# Shaping a nanobody against a VapC family toxin

How can a binder cover a greasy surface without stranding the polar groups scattered across it? That is the problem at this site on a type II toxin-antitoxin system VapC family toxin from Betaproteobacteria, where leucines and valines lie beside charged side chains and backbone groups that need hydrogen-bond partners. All structures and outcomes here are model predictions, and experiments might tell a different story.

Target sequence: MLDTNVVSHIMQGRDAGLLARLTNLPVGQLVMSSVTLAELEYGLRRKGQPARLKNALTQVLLRMDVLPWDEKVATCYGEFCTSLEAQGINLSDFDMMIAAHALAVSAILVTRDKAFAQVPQNQYPQWKAEIW

Starting nanobody (VHH): QVQLQESGGGLVQAGGSLRLSCAASEHTSRFYVLGWFRQAPGKEREFVAAIGSVGGRTYYADSVKGRFTISRDNAKRTQYLQMSSLKPEDTAVYYCAADRLVRLIVRPEDYDYWGQGTQVTVSS

Here is the predicted structure of the unmutated complex.
Amino acid sequence: MLDTNVVSHIMQGRDAGLLARLTNLPVGQLVMSSVTLAELEYGLRRKGQPARLKNALTQVLLRMDVLPWDEKVATCYGEFCTSLEAQGINLSDFDMMIAAHALAVSAILVTRDKAFAQVPQNQYPQWKAEIW
Amino acid sequence: QVQLQESGGGLVQAGGSLRLSCAASEHTSRFYVLGWFRQAPGKEREFVAAIGSVGGRTYYADSVKGRFTISRDNAKRTQYLQMSSLKPEDTAVYYCAADRLVRLIVRPEDYDYWGQGTQVTVSS
């Protein structure tokens, strides 16, 4: 699961290393949360929908699965968020929603934010994050 | 290694319909994004429509929304562009394209594989 920052960098097209990693992946292995799509749609409209970014989002959506943030994810979010807060680990609201989504669907979170390394591996052995 | 061949182009009166087909030499399975582009004389190639690999998600240029429909039949290795309510402005060479890789490409026209094109002419 790609987080919002990673997808945003892909859409900007200025990170050759990130784009090179993606060129060798099969279509259909990458997913994003509907929360990420919401952030991208909002960000695009704040910028006045420049044609280049609108086209970039179109190409992303043609190649990635957008997973619904549903009731199952909401239950996982409640448990995960309270557990991390009890340990003094604080992420932004959207970052927490996306992290809980990745956990709930057993996806690897792909991020550039080292804050996701704070998730305790002993409590969440199924939790996986990769820095790209 | 994927070869694409368009067919179904021709001359049609304004308000008419055509169905373009694009045959592939190999399976363009759900692992390919398929698209149609067009180029009118003296103009740059422009995006027309695309169909995604997952969920059958489709996108259209604003100029063709509601008039054109893209589809695919993976078993027949063929994609289709159903064109209706054709206008003289739709006159162009139409190209099918396929993109195999997750290339989160900035420009849709940078697809990996291209057909040779089919002429569509819409008379007034």

Residues are numbered sequentially along each chain, not by an antibody scheme, and CDR1 to CDR3 are the nanobody's binding loops. Each mutant is made from and compared with the reference, meaning the best design so far. Its replacements carry forward only if it becomes the new reference.

## CDR1, CDR2 and the surface around target Leu62 and Arg63

What happens with lysine in place of binder Arg57 and serine in place of Asp99? Arg57 rests against target Leu61, and Asp99 forms a salt bridge with target Arg63.

Result: The mutant is inferior by the score, and the model cannot place it reliably. Lysine keeps its position's charge while serine does not, so the lost salt bridge is a plausible cause, though the replacements are not tested separately.

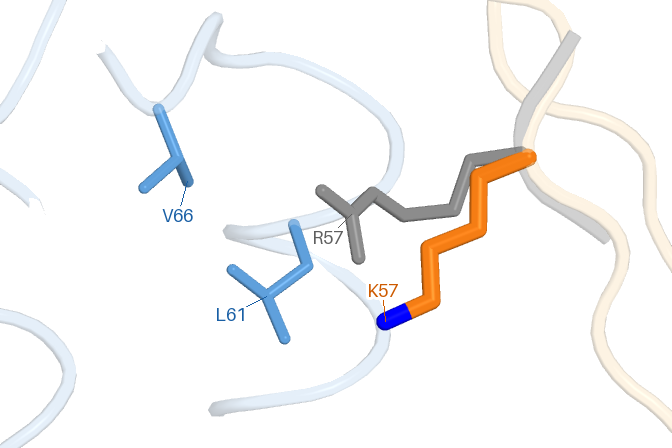
Lysine (orange) in place of binder Arg57 (gray), laid onto the reference pose near target Leu61 and Val66 (blue). In every panel, a dashed line is a polar contact in that particular model; a bond that most other predictions lack is treated as absent in the text.

What about leucine in place of binder Val33? This CDR1 valine lies against target Leu62 and Arg63.

Result: A weaker binder is expected, with no dependable pose. Both side chains are hydrophobic, which suggests that leucine's extra length or different branching fits poorly.

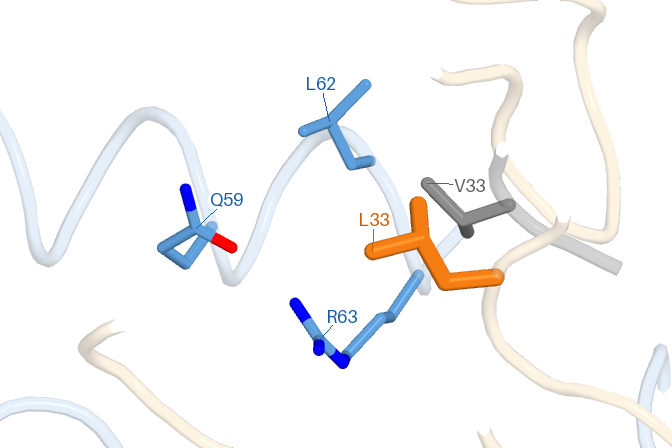
Leucine in place of binder Val33, with target Gln59, Leu62 and Arg63.

How does aspartate in place of binder Ser53 fare? The serine, in CDR2, only grazes target Val27 and Leu62.

Result: By the model, this mutant is less likely to bind, and its placement is uncertain. A carboxylate beside those nonpolar residues may lose water without gaining a well-positioned partner.

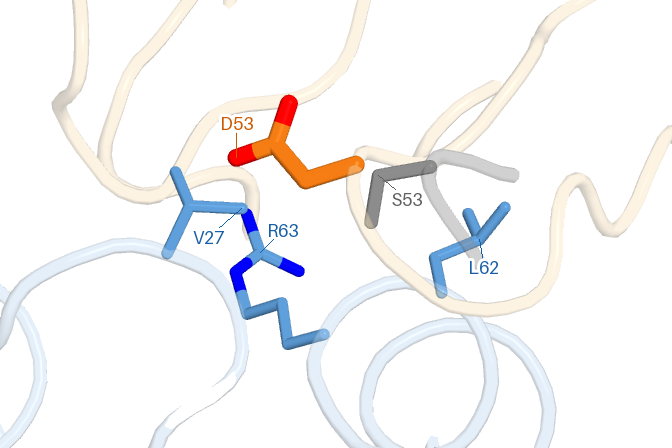
Aspartate in place of binder Ser53, with target Val27, Leu62 and Arg63.

What does valine in place of binder Gly52 do? The glycine sits just within reach of target Leu62.

Result: The score rates it inferior, and no clear binding geometry emerges. Glycine takes little room and permits unusual backbone angles, and CDR2 may need either property.

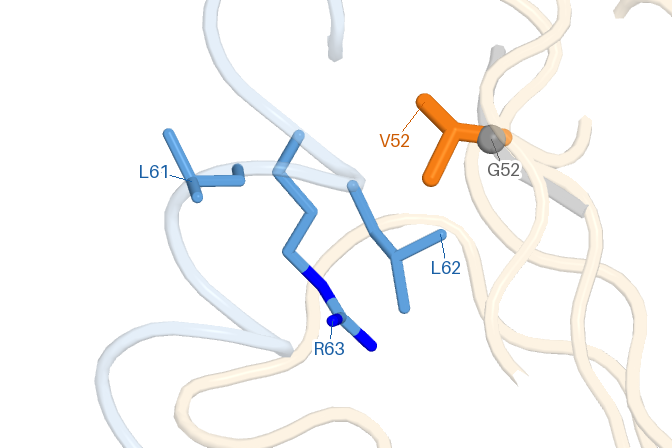
Valine in place of binder Gly52, laid onto the reference pose with target Leu61, Leu62 and Arg63.

And tyrosine in place of binder Ile51? This residue also makes only glancing contact with target Leu62.

Result: The mutant is expected to be a stronger binder and becomes the reference. Tyr51 still only brushes Leu62, but binder Val54 gains contacts with target Arg63 and Met64. The benefit therefore seems indirect, perhaps a change in how CDR2 sits.

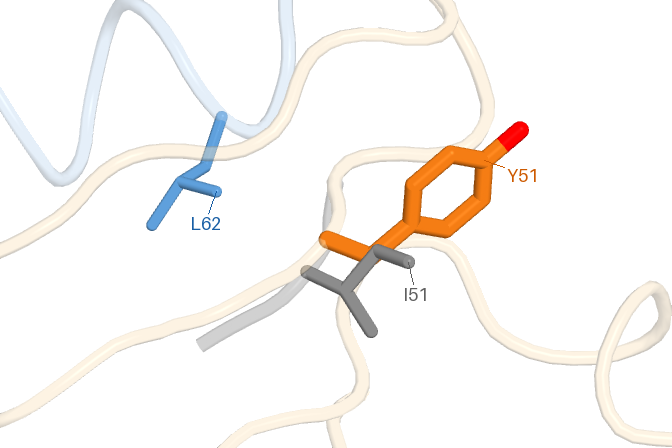
Tyrosine in place of binder Ile51, with target Leu62.

What follows from arginine in place of binder Ala50, with serine in place of both Tyr59 and Leu101? Ala50 touches target Leu62, Tyr59 covers target Thr58, Leu61 and Leu62, and Leu101 skims target Arg63.

Result: Binding is far less likely, by the model, which finds no trustworthy pose. A long, charged arginine may crowd Leu62 while serine at position 59 leaves it less covered, but the individual effects are unknown.

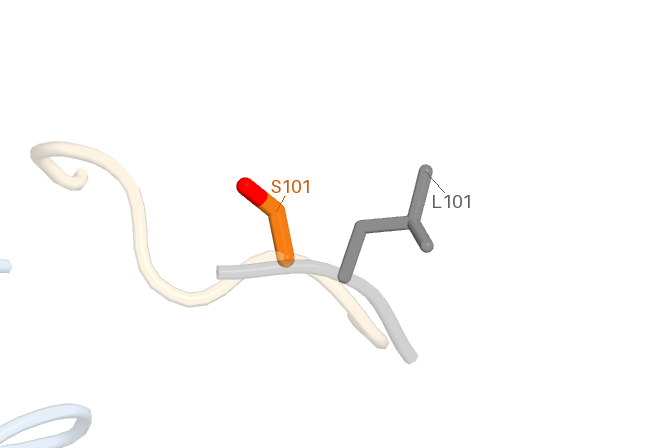
Serine in place of binder Leu101, laid onto the reference pose, with no target residue close enough to draw.

## CDR3, CDR1 and the surfaces around target Ile10 and Val27

What comes of isoleucine in place of binder Tyr51, asparagine in place of Leu104 and valine in place of Ile105? In the current reference, Tyr51 brushes target Leu62, Leu104 meets target Ile10, and Ile105 has no consistent target contact.

Result: This mutant is far inferior by the score and cannot be positioned with confidence. It undoes the favorable Tyr51 replacement and puts a polar amide at a hydrophobic contact, and both changes may contribute.

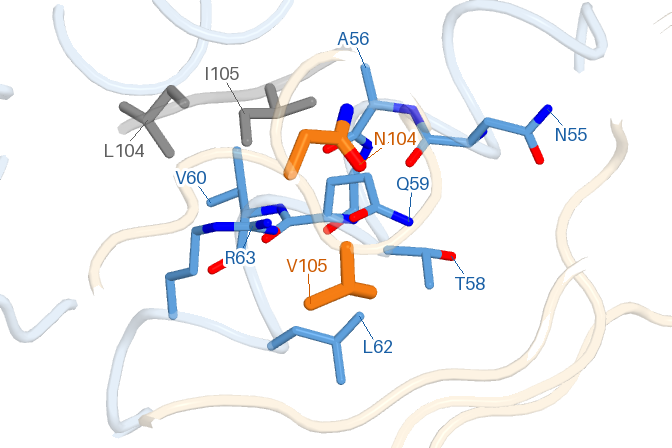
Asparagine in place of binder Leu104 and valine in place of Ile105, laid onto the reference pose beside target Asn55 through Val60, Leu62 and Arg63.

How does the binder respond to valine in place of Tyr32, glutamate in place of Arg103 and isoleucine in place of Val106? Tyr32 leans on target Val27, Arg103 makes a backbone hydrogen bond to target Arg63, and Val106 has no lasting target partner.

Result: A much weaker binder is expected, and its pose is unresolved. Losing the ring beside Val27 could matter, as could reversing the charge at position 103, even though glutamate can still make backbone bonds.

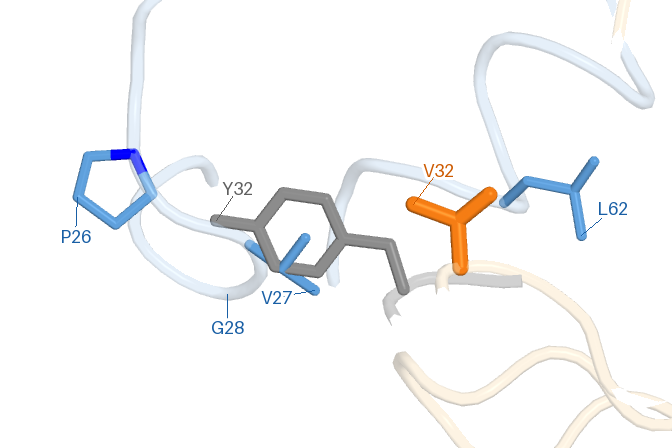
Valine in place of binder Tyr32, with target Pro26, Val27, Gly28 and Leu62.

What does asparagine in place of binder Tyr32 do on its own? The tyrosine's partner is again target Val27.

Result: The mutant is much less likely to bind, by the model, and has no reliable placement. This single replacement shows that position 32 matters, probably because a small amide cannot cover Val27 as an aromatic ring does.

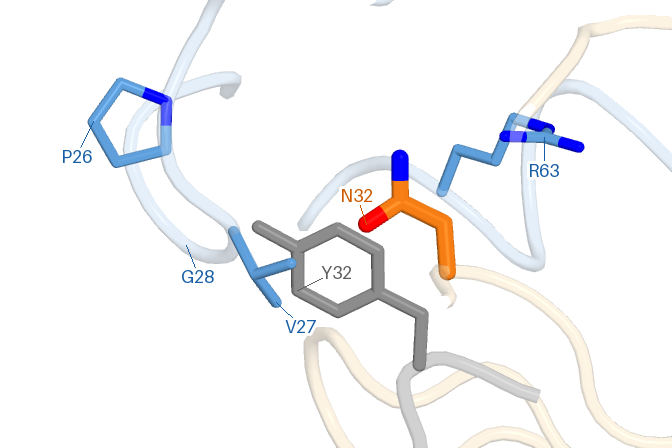
Asparagine in place of binder Tyr32, with target Pro26, Val27, Gly28 and Arg63.

What about histidine in place of binder Arg57 and tryptophan in place of Val102? Arg57 now scarcely reaches target Val66, and Val102 lightly touches target Leu22 and Leu30.

Result: The pair is superior by the score, and both replacements enter the reference. His57 settles against target Leu61, while Trp102 contacts target Ile10, Leu22, Leu30, Val60, Arg63 and Met64. The broad indole ring appears to fill a largely hydrophobic hollow that valine cannot span, although His57 may share the credit.

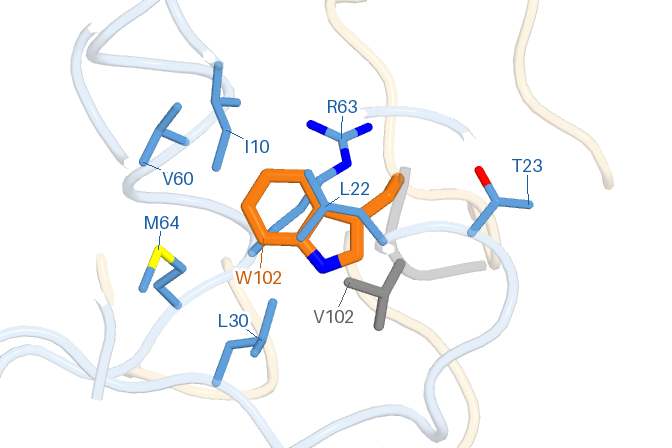
Tryptophan in place of binder Val102, with target Ile10, Leu22, Thr23, Leu30, Val60, Arg63 and Met64.

## The flanks near target Met11 and the Leu25 to Gly28 loop

What happens with phenylalanine in place of binder Tyr32, tryptophan in place of Tyr51 and phenylalanine in place of Leu104? Tyr32 contacts target Val27 and Arg63, Tyr51 grazes target Leu62, and Leu104 now rests on target Met11.

Result: It is expected to be a far weaker binder, with no convincing pose. The larger side chains at positions 51 and 104 may not fit, but any of the replacements could contribute.

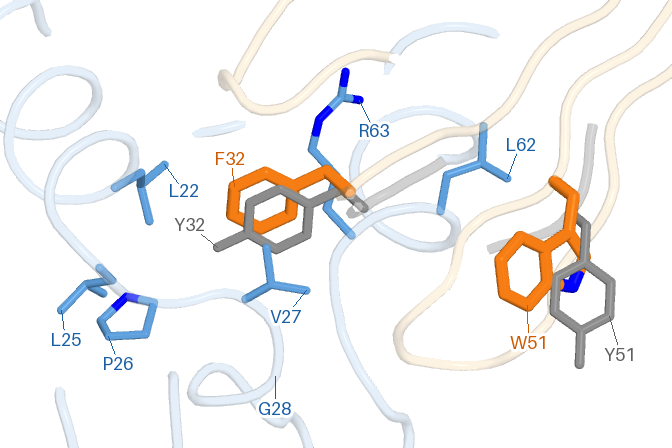
Phenylalanine in place of binder Tyr32 and tryptophan in place of Tyr51, with target residues including Val27, Leu62 and Arg63.

How do valine in place of binder Tyr32 and lysine in place of Val54 fare together? Tyr32 lies on target Val27 and Arg63, while Val54 nestles against target Gly28, Arg63, Met64 and Asp65.

Result: By the score the mutant is far inferior, and its position on the target is unclear. The ring at position 32 is lost again. Lysine could in principle pair with Asp65, but it may be too long for this spot or be repelled by Arg63.

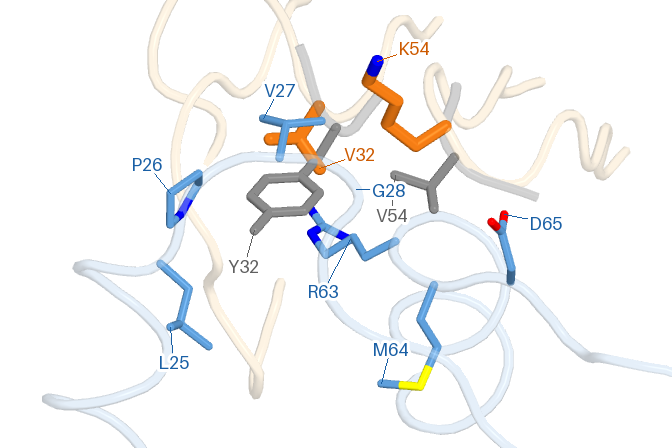
Lysine in place of binder Val54 and valine in place of Tyr32, with target Leu25 through Gly28 and Arg63 through Asp65.

What is the effect of isoleucine in place of binder Leu101 and serine in place of Leu104? Leu101 makes a backbone hydrogen bond to target Arg63, and Leu104 touches target Met11.

Result: The model makes binding far less likely and offers no firm pose. Serine probably gives up the hydrophobic contact with Met11, and isoleucine's branch near the backbone may also constrain the loop.

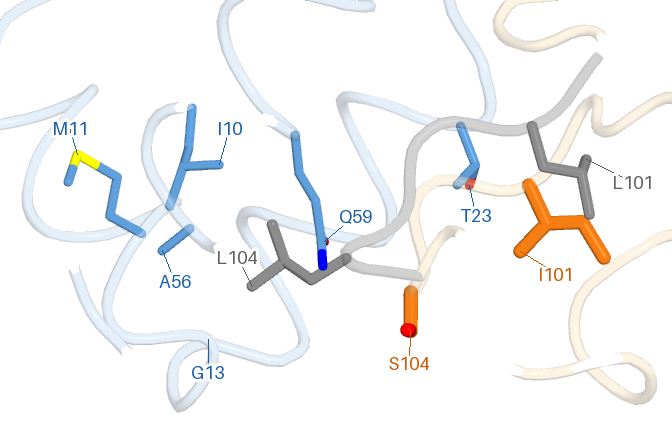
Serine in place of binder Leu104 and isoleucine in place of Leu101, with target residues including Ile10, Met11, Thr23 and Gln59.

What comes of phenylalanine in place of binder Tyr32, glutamine in place of Tyr59 and glycine in place of Leu101? Tyr32 meets target Val27 and Arg63, Tyr59 covers target Thr58, Leu61 and Leu62, and Leu101 has its backbone bond to target Arg63.

Result: This mutant is more likely to bind, by the model, and becomes the reference. Phe32 and Gly101 preserve their predecessors' contacts, while binder Gln59 touches target Thr58 and hydrogen-bonds to the target's own Gln59. Binder Arg100 gains contact with target Val27 and hydrogen bonds to the backbone of target Thr23 and Leu25. Glycine may free CDR3 to bring Arg100 into position, though no replacement can be credited alone.

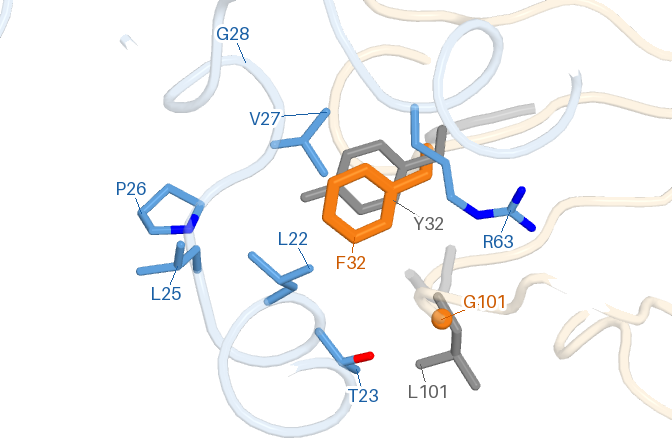
Phenylalanine in place of binder Tyr32 and glycine in place of Leu101, with target Leu22, Thr23, Leu25 through Gly28, and Arg63.

What about leucine in place of binder Gly52, isoleucine in place of Leu104 and leucine in place of Val106? Gly52 skims target Leu62, Leu104 touches target Met11 and makes a backbone hydrogen bond to target Asn55, and Val106 rests on target Gln59.

Result: A much weaker binder is expected, and no pose is well supported. As with valine earlier, a side chain at position 52 may crowd or distort CDR2. The CDR3 replacements could add to the loss.

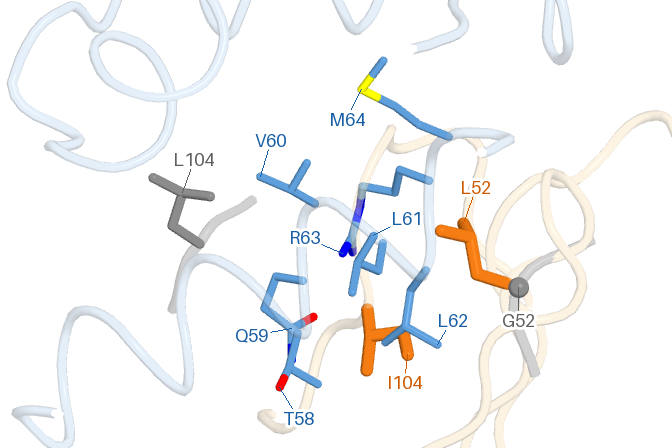
Isoleucine in place of binder Leu104 and leucine in place of Gly52, laid onto the reference pose with target Thr58 through Met64.

How does the binder fare with tyrosine in place of Phe32 and serine in place of Leu104? Phe32 contacts target Val27 and Arg63, while Leu104 engages target Met11 and Asn55.

Result: The score marks it as far inferior, and its binding geometry is uncertain. Tyrosine occupies position 32 in earlier references, so suspicion falls mainly on serine, which offers Met11 little nonpolar surface.

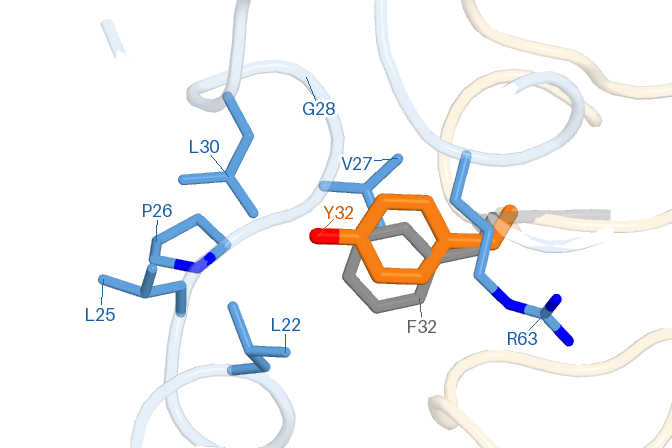
Tyrosine in place of binder Phe32, with target residues including Pro26, Val27, Gly28 and Arg63.

What do arginine in place of binder Gly52 and histidine in place of Arg100 do? Gly52 is at the edge of contact with target Leu62. Arg100 lies against target Val27 and hydrogen-bonds to the backbone of target Thr23 and Leu25.

Result: By the model, the mutant is far less likely to bind, and it cannot be placed reliably. Histidine is probably too short to reproduce arginine's bonds, and bulk at position 52 is again a possible cause.

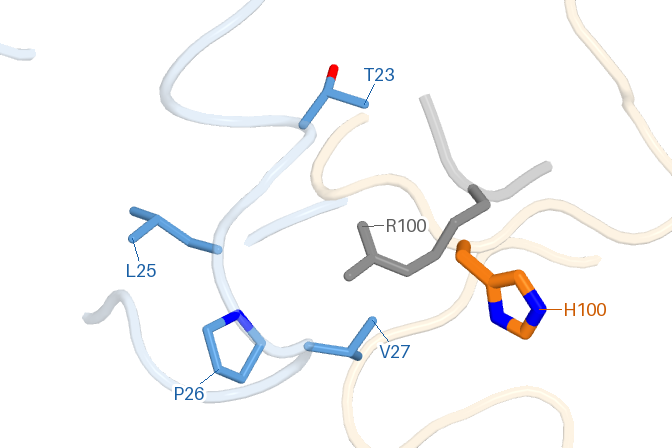
Histidine in place of binder Arg100, laid onto the reference pose with target Thr23, Leu25, Pro26 and Val27.

## The whole interface

The best design carries Phe32, Tyr51, His57, Gln59, Gly101 and Trp102. It is far superior to the start by the score, and its interface is predicted with confidence.

Final sequence: QVQLQESGGGLVQAGGSLRLSCAASEHTSRFFVLGWFRQAPGKEREFVAAYGSVGGHTQYADSVKGRFTISRDNAKRTQYLQMSSLKPEDTAVYYCAADRGWRLIVRPEDYDYWGQGTQVTVSS

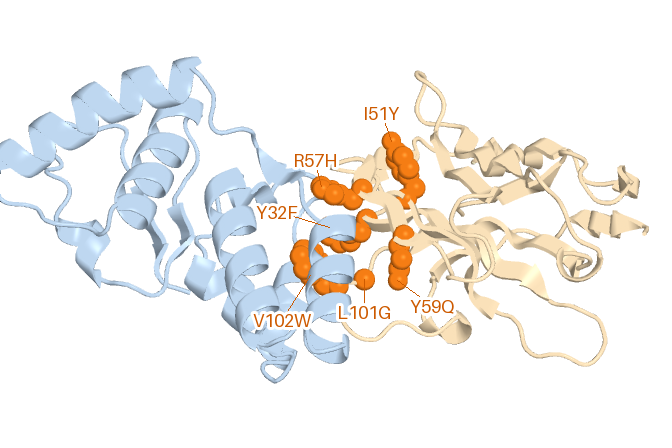
The final complex, with the target in pale blue, the binder in pale orange and side chains that differ from the start as orange spheres.

What does this target want from a binder? In CDR3, the predictions favor a large aromatic side chain at position 102, reaching the hydrophobic cluster of target Ile10, Leu22, Leu30, Val60 and Met64, and leucine at 104 against target Met11. They also favor partners for the neighboring polar groups. Target Arg63 receives a salt bridge from binder Asp99 and backbone hydrogen bonds from Gly101 and Arg103, while binder Arg100 reaches the backbone of target Thr23 and Leu25.

In the other loops, they favor an aromatic ring at position 32 over target Val27, and compact nonpolar residues at 33, 50 and 54 along target Leu62 to Asp65. Binder His57 and Gln59 combine packing with hydrogen bonds, and Tyr51 seems to help indirectly.

The predictions disfavor bulk at binder position 52, aspartate at 53, leucine at 33 and loss of the ring at 32. Long, positively charged residues at 50 or 54, and replacements of Asp99, Arg100 or Leu104, also look best avoided, although that evidence comes only from mutants carrying several changes.